# Interface chemistry of a minibinder against a winged helix-turn-helix protein

Target, a winged helix-turn-helix domain-containing protein from Candidatus Marinimicrobia (possibly a single domain of it): MQKEEKMNEIGTIAGKIWETLNTEGEMTVSKLLKLTDEKRDLVLMALGWLAREDKLEAETRKNAIYYSLKK

Starting design, a 90-residue minibinder: MEILERFLERNPELAREVREEERELLREAGRFRDRTEAFEEALEIFEKLRREAEEEEENEEEAELFAVYLFFYLLDLIKKIEEIIRRRRS

The two are predicted to dock like this:
């Protein structure tokens, strides 16, 4: 396996998360893990990726963080 | 993302630790062979910071935000290191 695949993998998962949020609306990391079937650390990395691209919003509600796409 | 900015304001010690690791990585940036090596080294360091914060932080929301922040910041840092590597090799 080539080492550069990790960065590409995170980018791919970011796209997957983007589509999930676009289709389902806002959700927590727990739901993202269930819907994407990806590892937690990769999901967190991908959320950082989307935030870096200025595509993500987040809000704390009921002691959980809800992520959604920026309009 | 505004929630990340507020997280950093609440956690100045964590922000300081991340900046310290950034300085160390940038100081050694000239030794990386390419972007991939730099990413893996930075990721290893940031994963260690994340794990340590999770052990100390009782609030799961704060630990989650730190993880998101670290990976957000990692991408910026890699761009800086890549620029340094490119200038040396040009």

The binder lays helices 3 and 4 across a largely helical site. Target L44, M45, L47, G48, W49 and A51 form a mostly nonpolar centre, flanked by R40, D41 and R52, with K3 to M7 on one side and the strands bearing A58, I65 and Y67 on another. All structures and effects described here are computational predictions, unchecked by experiment. Each variant is made from, and compared with, the running best, initially the starting design.

## The N-terminus and the central helical face

The first variant is M1V+F39Y. Binder M1 lies against target A51, L56, E57 and A58, and F39 against target K6 and M7. Predicted affinity decreases. The valine reaches only target A51, while the tyrosine keeps M7 and exchanges K6 for K3. Lost packing may contribute, but neither mutation can be blamed alone.

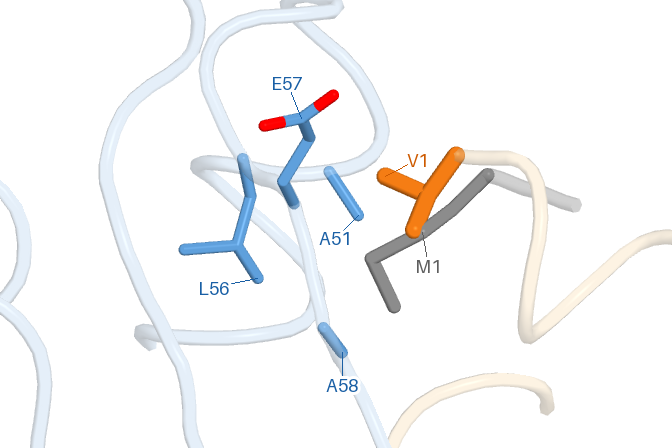
M1V beside target A51, L56, E57 and A58, with the old side chain gray, the new one orange and target residues blue. Throughout, dashed lines are the polar contacts of just the one model drawn; the text follows the consensus of the predictions, so the two can differ.

F71D replaces a helix 4 ring that rests on target L44 and M45. It is predicted to be severely damaging. The aspartate still touches target M45 and hydrogen-bonds to its backbone, but loses L44. One hydrogen bond probably cannot repay the cost of removing a broad hydrophobic surface and placing a charge among nonpolar residues.

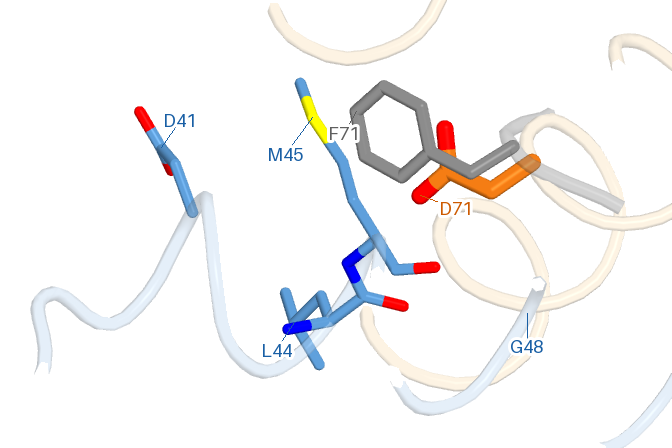
F71D with target D41, L44, M45 and G48.

E47L alters a helix 3 glutamate that touches target M45 and sits near the similarly charged target D41. Predicted affinity decreases sharply, and the complex can no longer be modelled reliably. Removing a repulsion might have been expected to help, and the contacts offer no explanation.

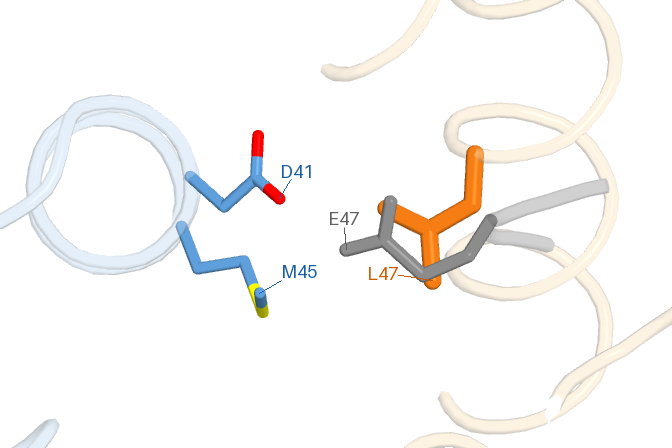
E47L with target D41 and M45.

In D76P, the residue replaced is a helix 4 aspartate salt-bridged to target R52. The mutation is predicted to be tolerated. Proline keeps contact with that arginine without the bridge, and binder K79 is no longer near its positive charge, so the two effects may offset. The starting design remains the running best.

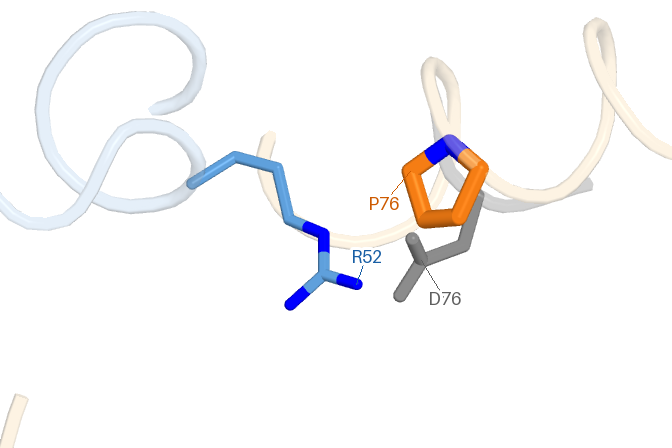
D76P with target R52.

## The charged flanks

L43I+A67E changes binder L43, which touches target K6 and M45, and A67, which meets target L44. The pair is predicted to be damaging. The isoleucine makes no lasting target contact, while the glutamate retains target L44 and bridges to R40, but also approaches the acidic D41. Either lost packing or this mixed electrostatic setting could be responsible.

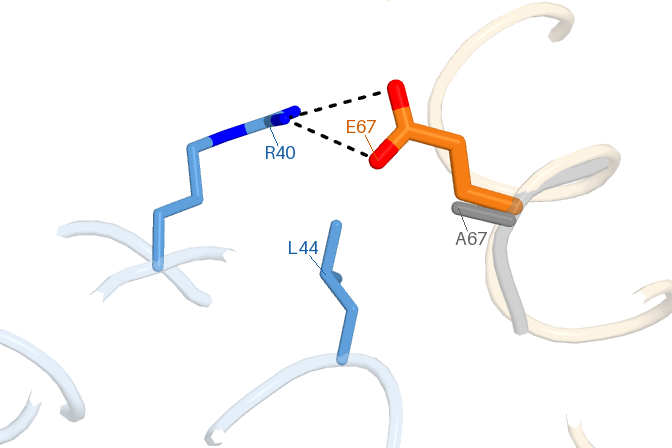
A67E with target R40 and L44.

E40R+E64K reverses two charges. Binder E40 touches target K3, whereas E64 lies against target V29, I65 and Y67 and hydrogen-bonds to the tyrosine. A large decrease in predicted affinity follows, with no dependable binding geometry. Positive charges near target K3 and R40 may be repelled, although the two mutations cannot be separated.

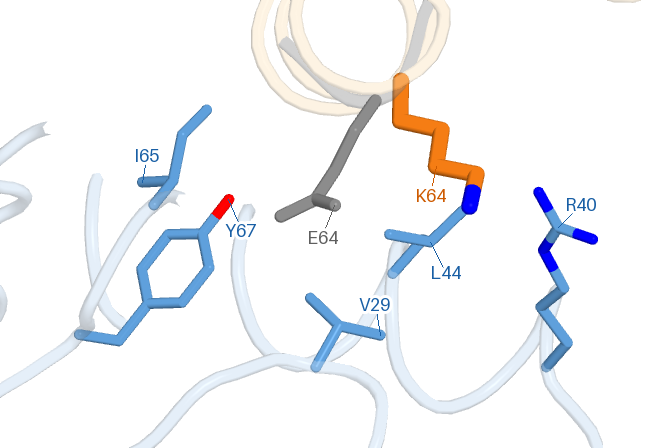
E64K with target V29, R40, L44, I65 and Y67.

## Opposite target A51 and K3

F72A removes a helix 4 ring that contacts target A51 and R52. Predicted affinity increases, and this variant becomes the running best. Alanine keeps both contacts and adds target G48. Elsewhere, binder F46 gains target M45 and V68 gains target L44 and Y67, while binder M1 loses most of its contacts. Glycine leaves the target backbone exposed, and removing a rigid ring plausibly lets the helices settle together more closely.

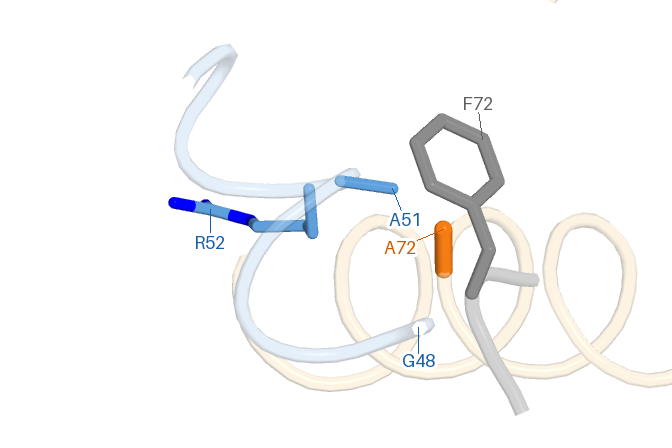
F72A with target G48, A51 and R52.

E40N neutralises a glutamate that, in the running best, has no persistent contact with the target. Predicted affinity is essentially unchanged. The asparagine touches target K3, apparently too peripheral a contact to matter, and is not kept.

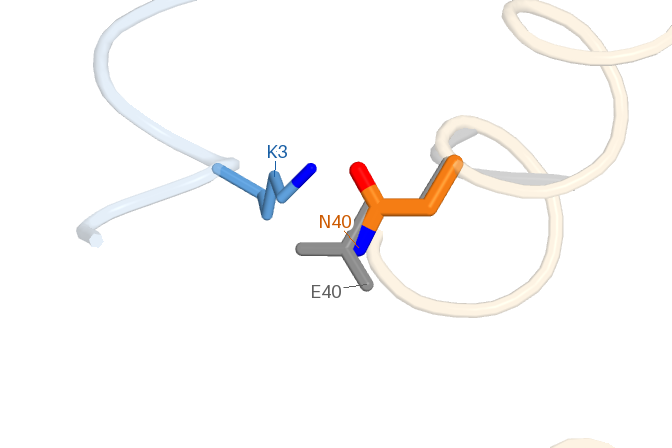
E40N with target K3.

A72M lengthens the alanine facing target G48, A51 and R52. It is predicted to be tolerated, though not advantageous, so alanine stays. Methionine touches the same residues. The position evidently has room for a flexible chain, which suggests that phenylalanine's difficulty lies in its shape more than its length.

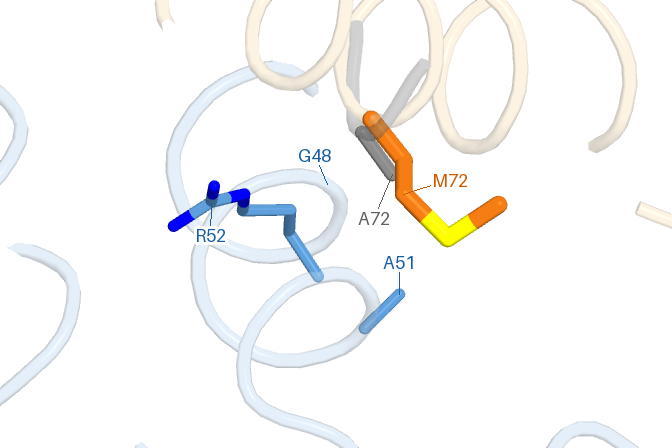
A72M with target G48, A51 and R52.

## The strand edge and the helix 3 face

E61M+L65I modifies the part of helix 4 where E61 meets target N63, A64 and I65, and binder L65 meets target I65. Predicted affinity holds level. The methionine adds target T60 and the isoleucine adds target Y67, but extra contact at this edge seems to be worth little, and the pair is left behind.

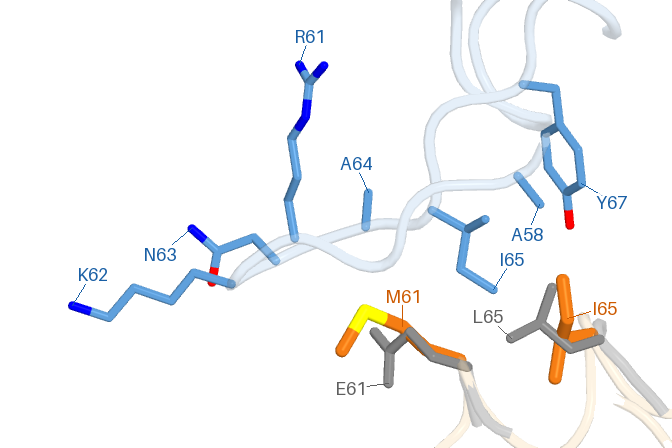
E61M+L65I with target A58, N63, A64, I65 and Y67 and nearby residues.

R35K+F46E involves binder R35, which bridges to target E4 and touches M7, and F46, which rests on target M45. The combination is predicted to be neutral and is not adopted. Lysine keeps target M7 without the bridge, glutamate keeps target M45, and binder E47 no longer lies near target D41. Neither the bridge nor the ring appears essential.

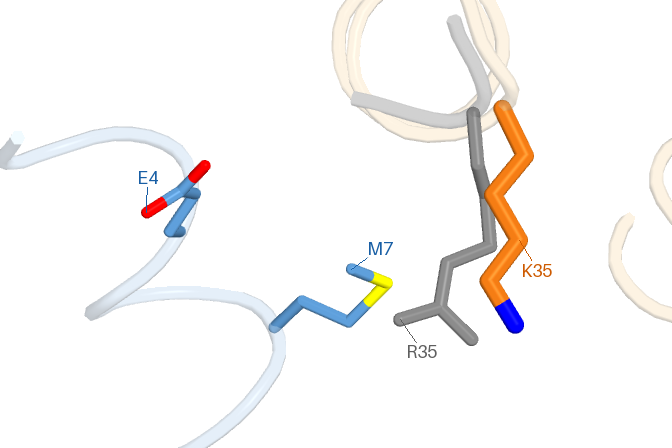
R35K with target E4 and M7.

L43Q+F46Y adds polarity at binder L43, now only grazing target K6 and M45, and at F46, beside target M45. There is no appreciable change in predicted affinity. Both new residues reproduce the old contacts, as might be expected of partly exposed positions. F72A remains the only mutation retained.

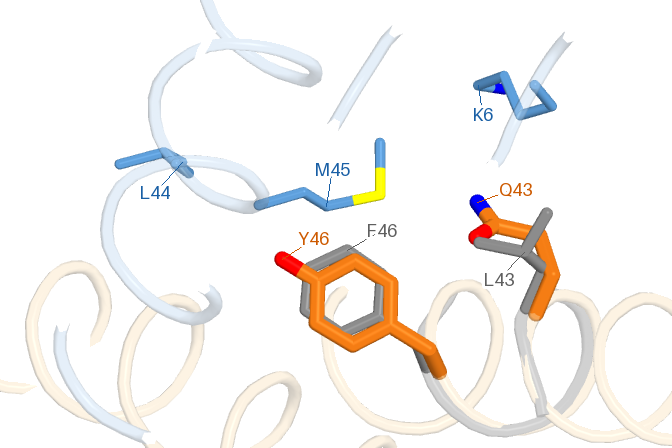
L43Q+F46Y with target K6, L44 and M45.

## Around target R40 and L44

R50F+E64L replaces two charged residues with hydrophobic ones. Binder R50 bridges to target D41 but lies near the positive target R40, and E64 touches target V29, L44, I65 and Y67, hydrogen-bonding to the last. The pair is predicted to be advantageous and joins F72A in the running best.

Both new side chains cover target R40 and L44, and the leucine also keeps V29. Binder A67 gains target L44, while binder R51 takes over the bridge to D41, along with the proximity to R40. Burial of target L44 and the aliphatic stem of R40 is a plausible source of the gain, but neither mutation is tested alone.

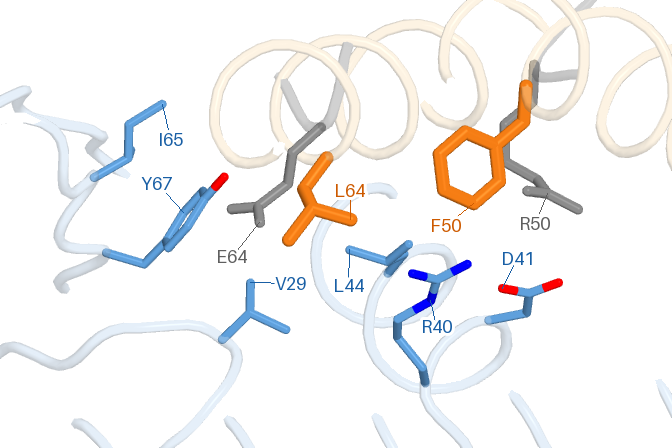
R50F+E64L with target V29, R40, D41, L44, I65 and Y67.

R51Q+L65R alters that binder R51, between target D41 and R40, together with L65, which lies on target I65 and Y67. Predicted affinity stays about the same, and neither mutation is carried forward. Glutamine disengages, shedding an attraction and a repulsion that may roughly cancel. Arginine keeps target I65, loses Y67 and hydrogen-bonds to T60.

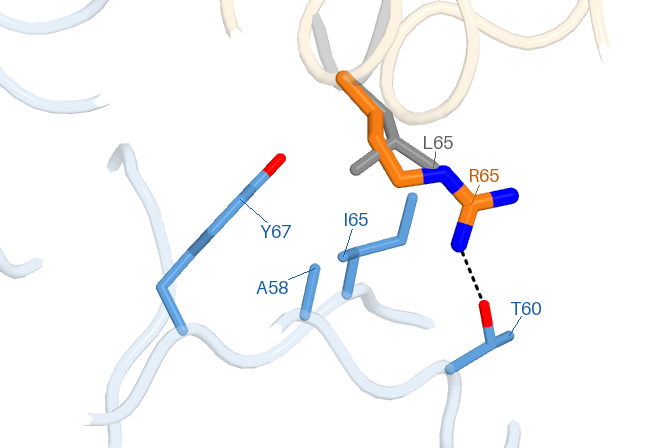
L65R with target A58, T60, I65 and Y67.

E40N is tried again in this background, where the glutamate just brushes target K3. Once more it is predicted to be tolerated. Asparagine contacts the lysine with no evident benefit, consistent with a peripheral position, and glutamate is retained.

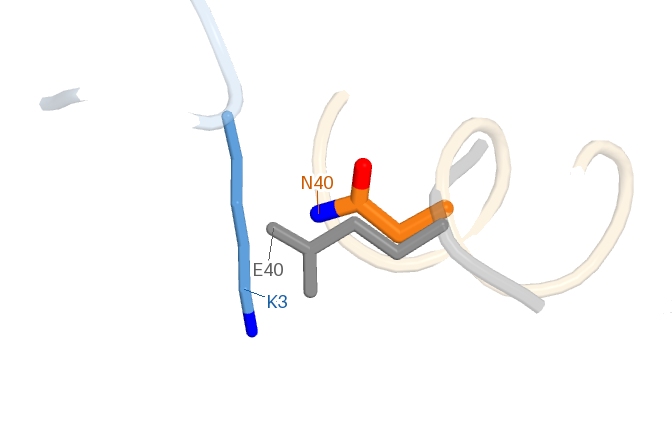
E40N in the new background, with target K3.

L64D puts an acid in place of the leucine covering target V29, R40 and L44. Predicted affinity is little altered, so leucine stays. Aspartate keeps target L44 and bridges to R40, as binder E60 now also does, while binder F50 loses contact with that arginine. The patch seems to accept charge pairing in place of some packing, so the earlier gain need not depend on a hydrophobic residue at binder position 64.

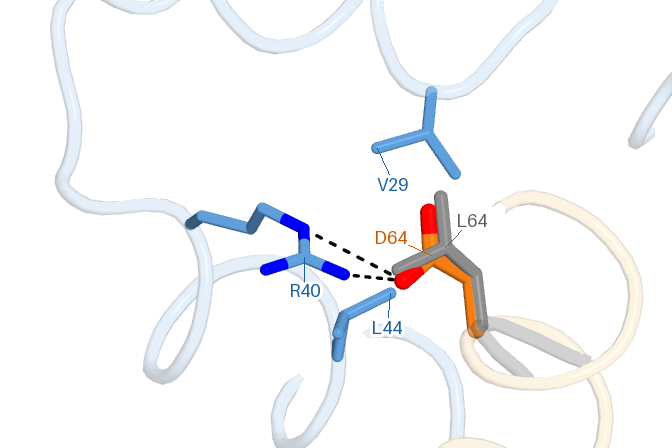
L64D with target V29, R40 and L44.

## The central face and target R52

V68I+L75R changes two helix 4 residues: V68 sits among target L44, L47 and Y67, and L75 lies on target W49 and R52. Predicted affinity falls steeply. Isoleucine loses target L44, and arginine keeps W49 and bridges to E53 but loses R52. Helix 3 also gives up contacts with target M7, R40 and M45. Added bulk at the centre or a positive charge near target R52 may unsettle the interface; the variant cannot distinguish them.

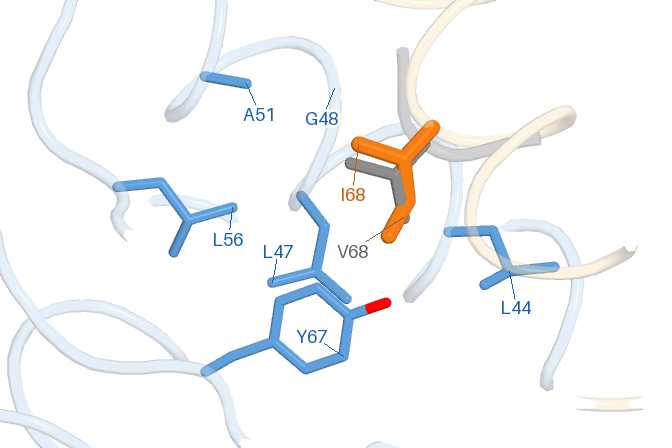
V68I with target L44, L47, G48, A51, L56 and Y67.

E47R+K79E reverses the charges of binder E47, now without a stable target contact, and K79, which lies near the positive target R52. The pair is predicted to be tolerated and is not retained. Glutamate bridges to target R52, the new arginine stays disengaged, and binder R51 loses its interactions with target D41 and R40. The new bridge may be too exposed to help, or be offset by these changes.

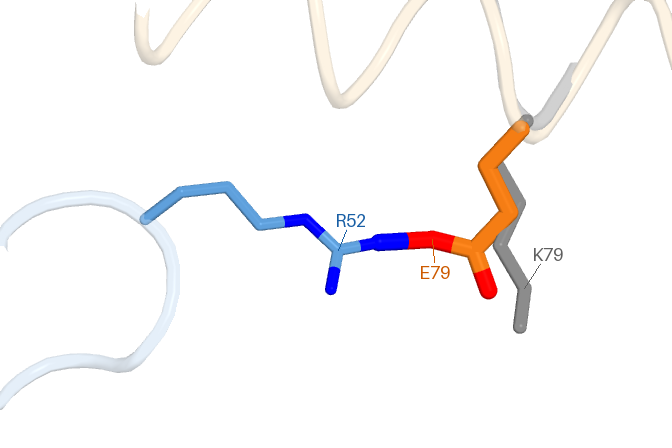
K79E with target R52.

## Requirements of the site

The best design overall is F72A+R50F+E64L, with a confidently modelled interface and a predicted affinity far above that of the starting design.

Final sequence: MEILERFLERNPELAREVREEERELLREAGRFRDRTEAFEEALEIFEKLFREAEEEEENEEEALLFAVYLFAYLLDLIKKIEEIIRRRRS

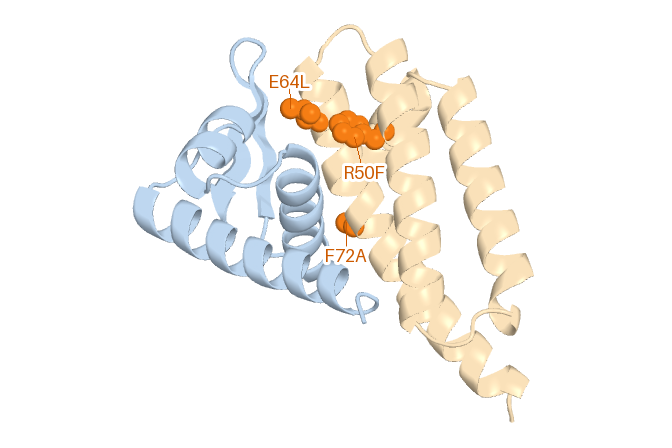
The final complex, with the target pale blue, the binder pale orange and side chains that differ from the start as orange spheres.

The predictions favor a close, nonpolar fit of binder helix 4 along target L44 to R52. Binder position 71 suits a large hydrophobic residue, with phenylalanine covering target I10, M45 and G48 in the final design. Position 72 prefers alanine or flexible methionine to phenylalanine. Binder V68 and L75 appear worth preserving, although they are only tested together. Over target R40 and L44, the models favor binder F50 accompanied by either leucine or aspartate at position 64.

The rim is more permissive: binder positions 35, 46, 51, 61, 65, 76 and 79 accept substitutions, and gaining or losing a salt bridge there brings little net predicted change. The predictions argue against aspartate at binder position 71, leucine at 47, and positive charges at 40 and 64 together. They also disfavor V68I+L75R and, less strongly, M1V+F39Y and L43I+A67E.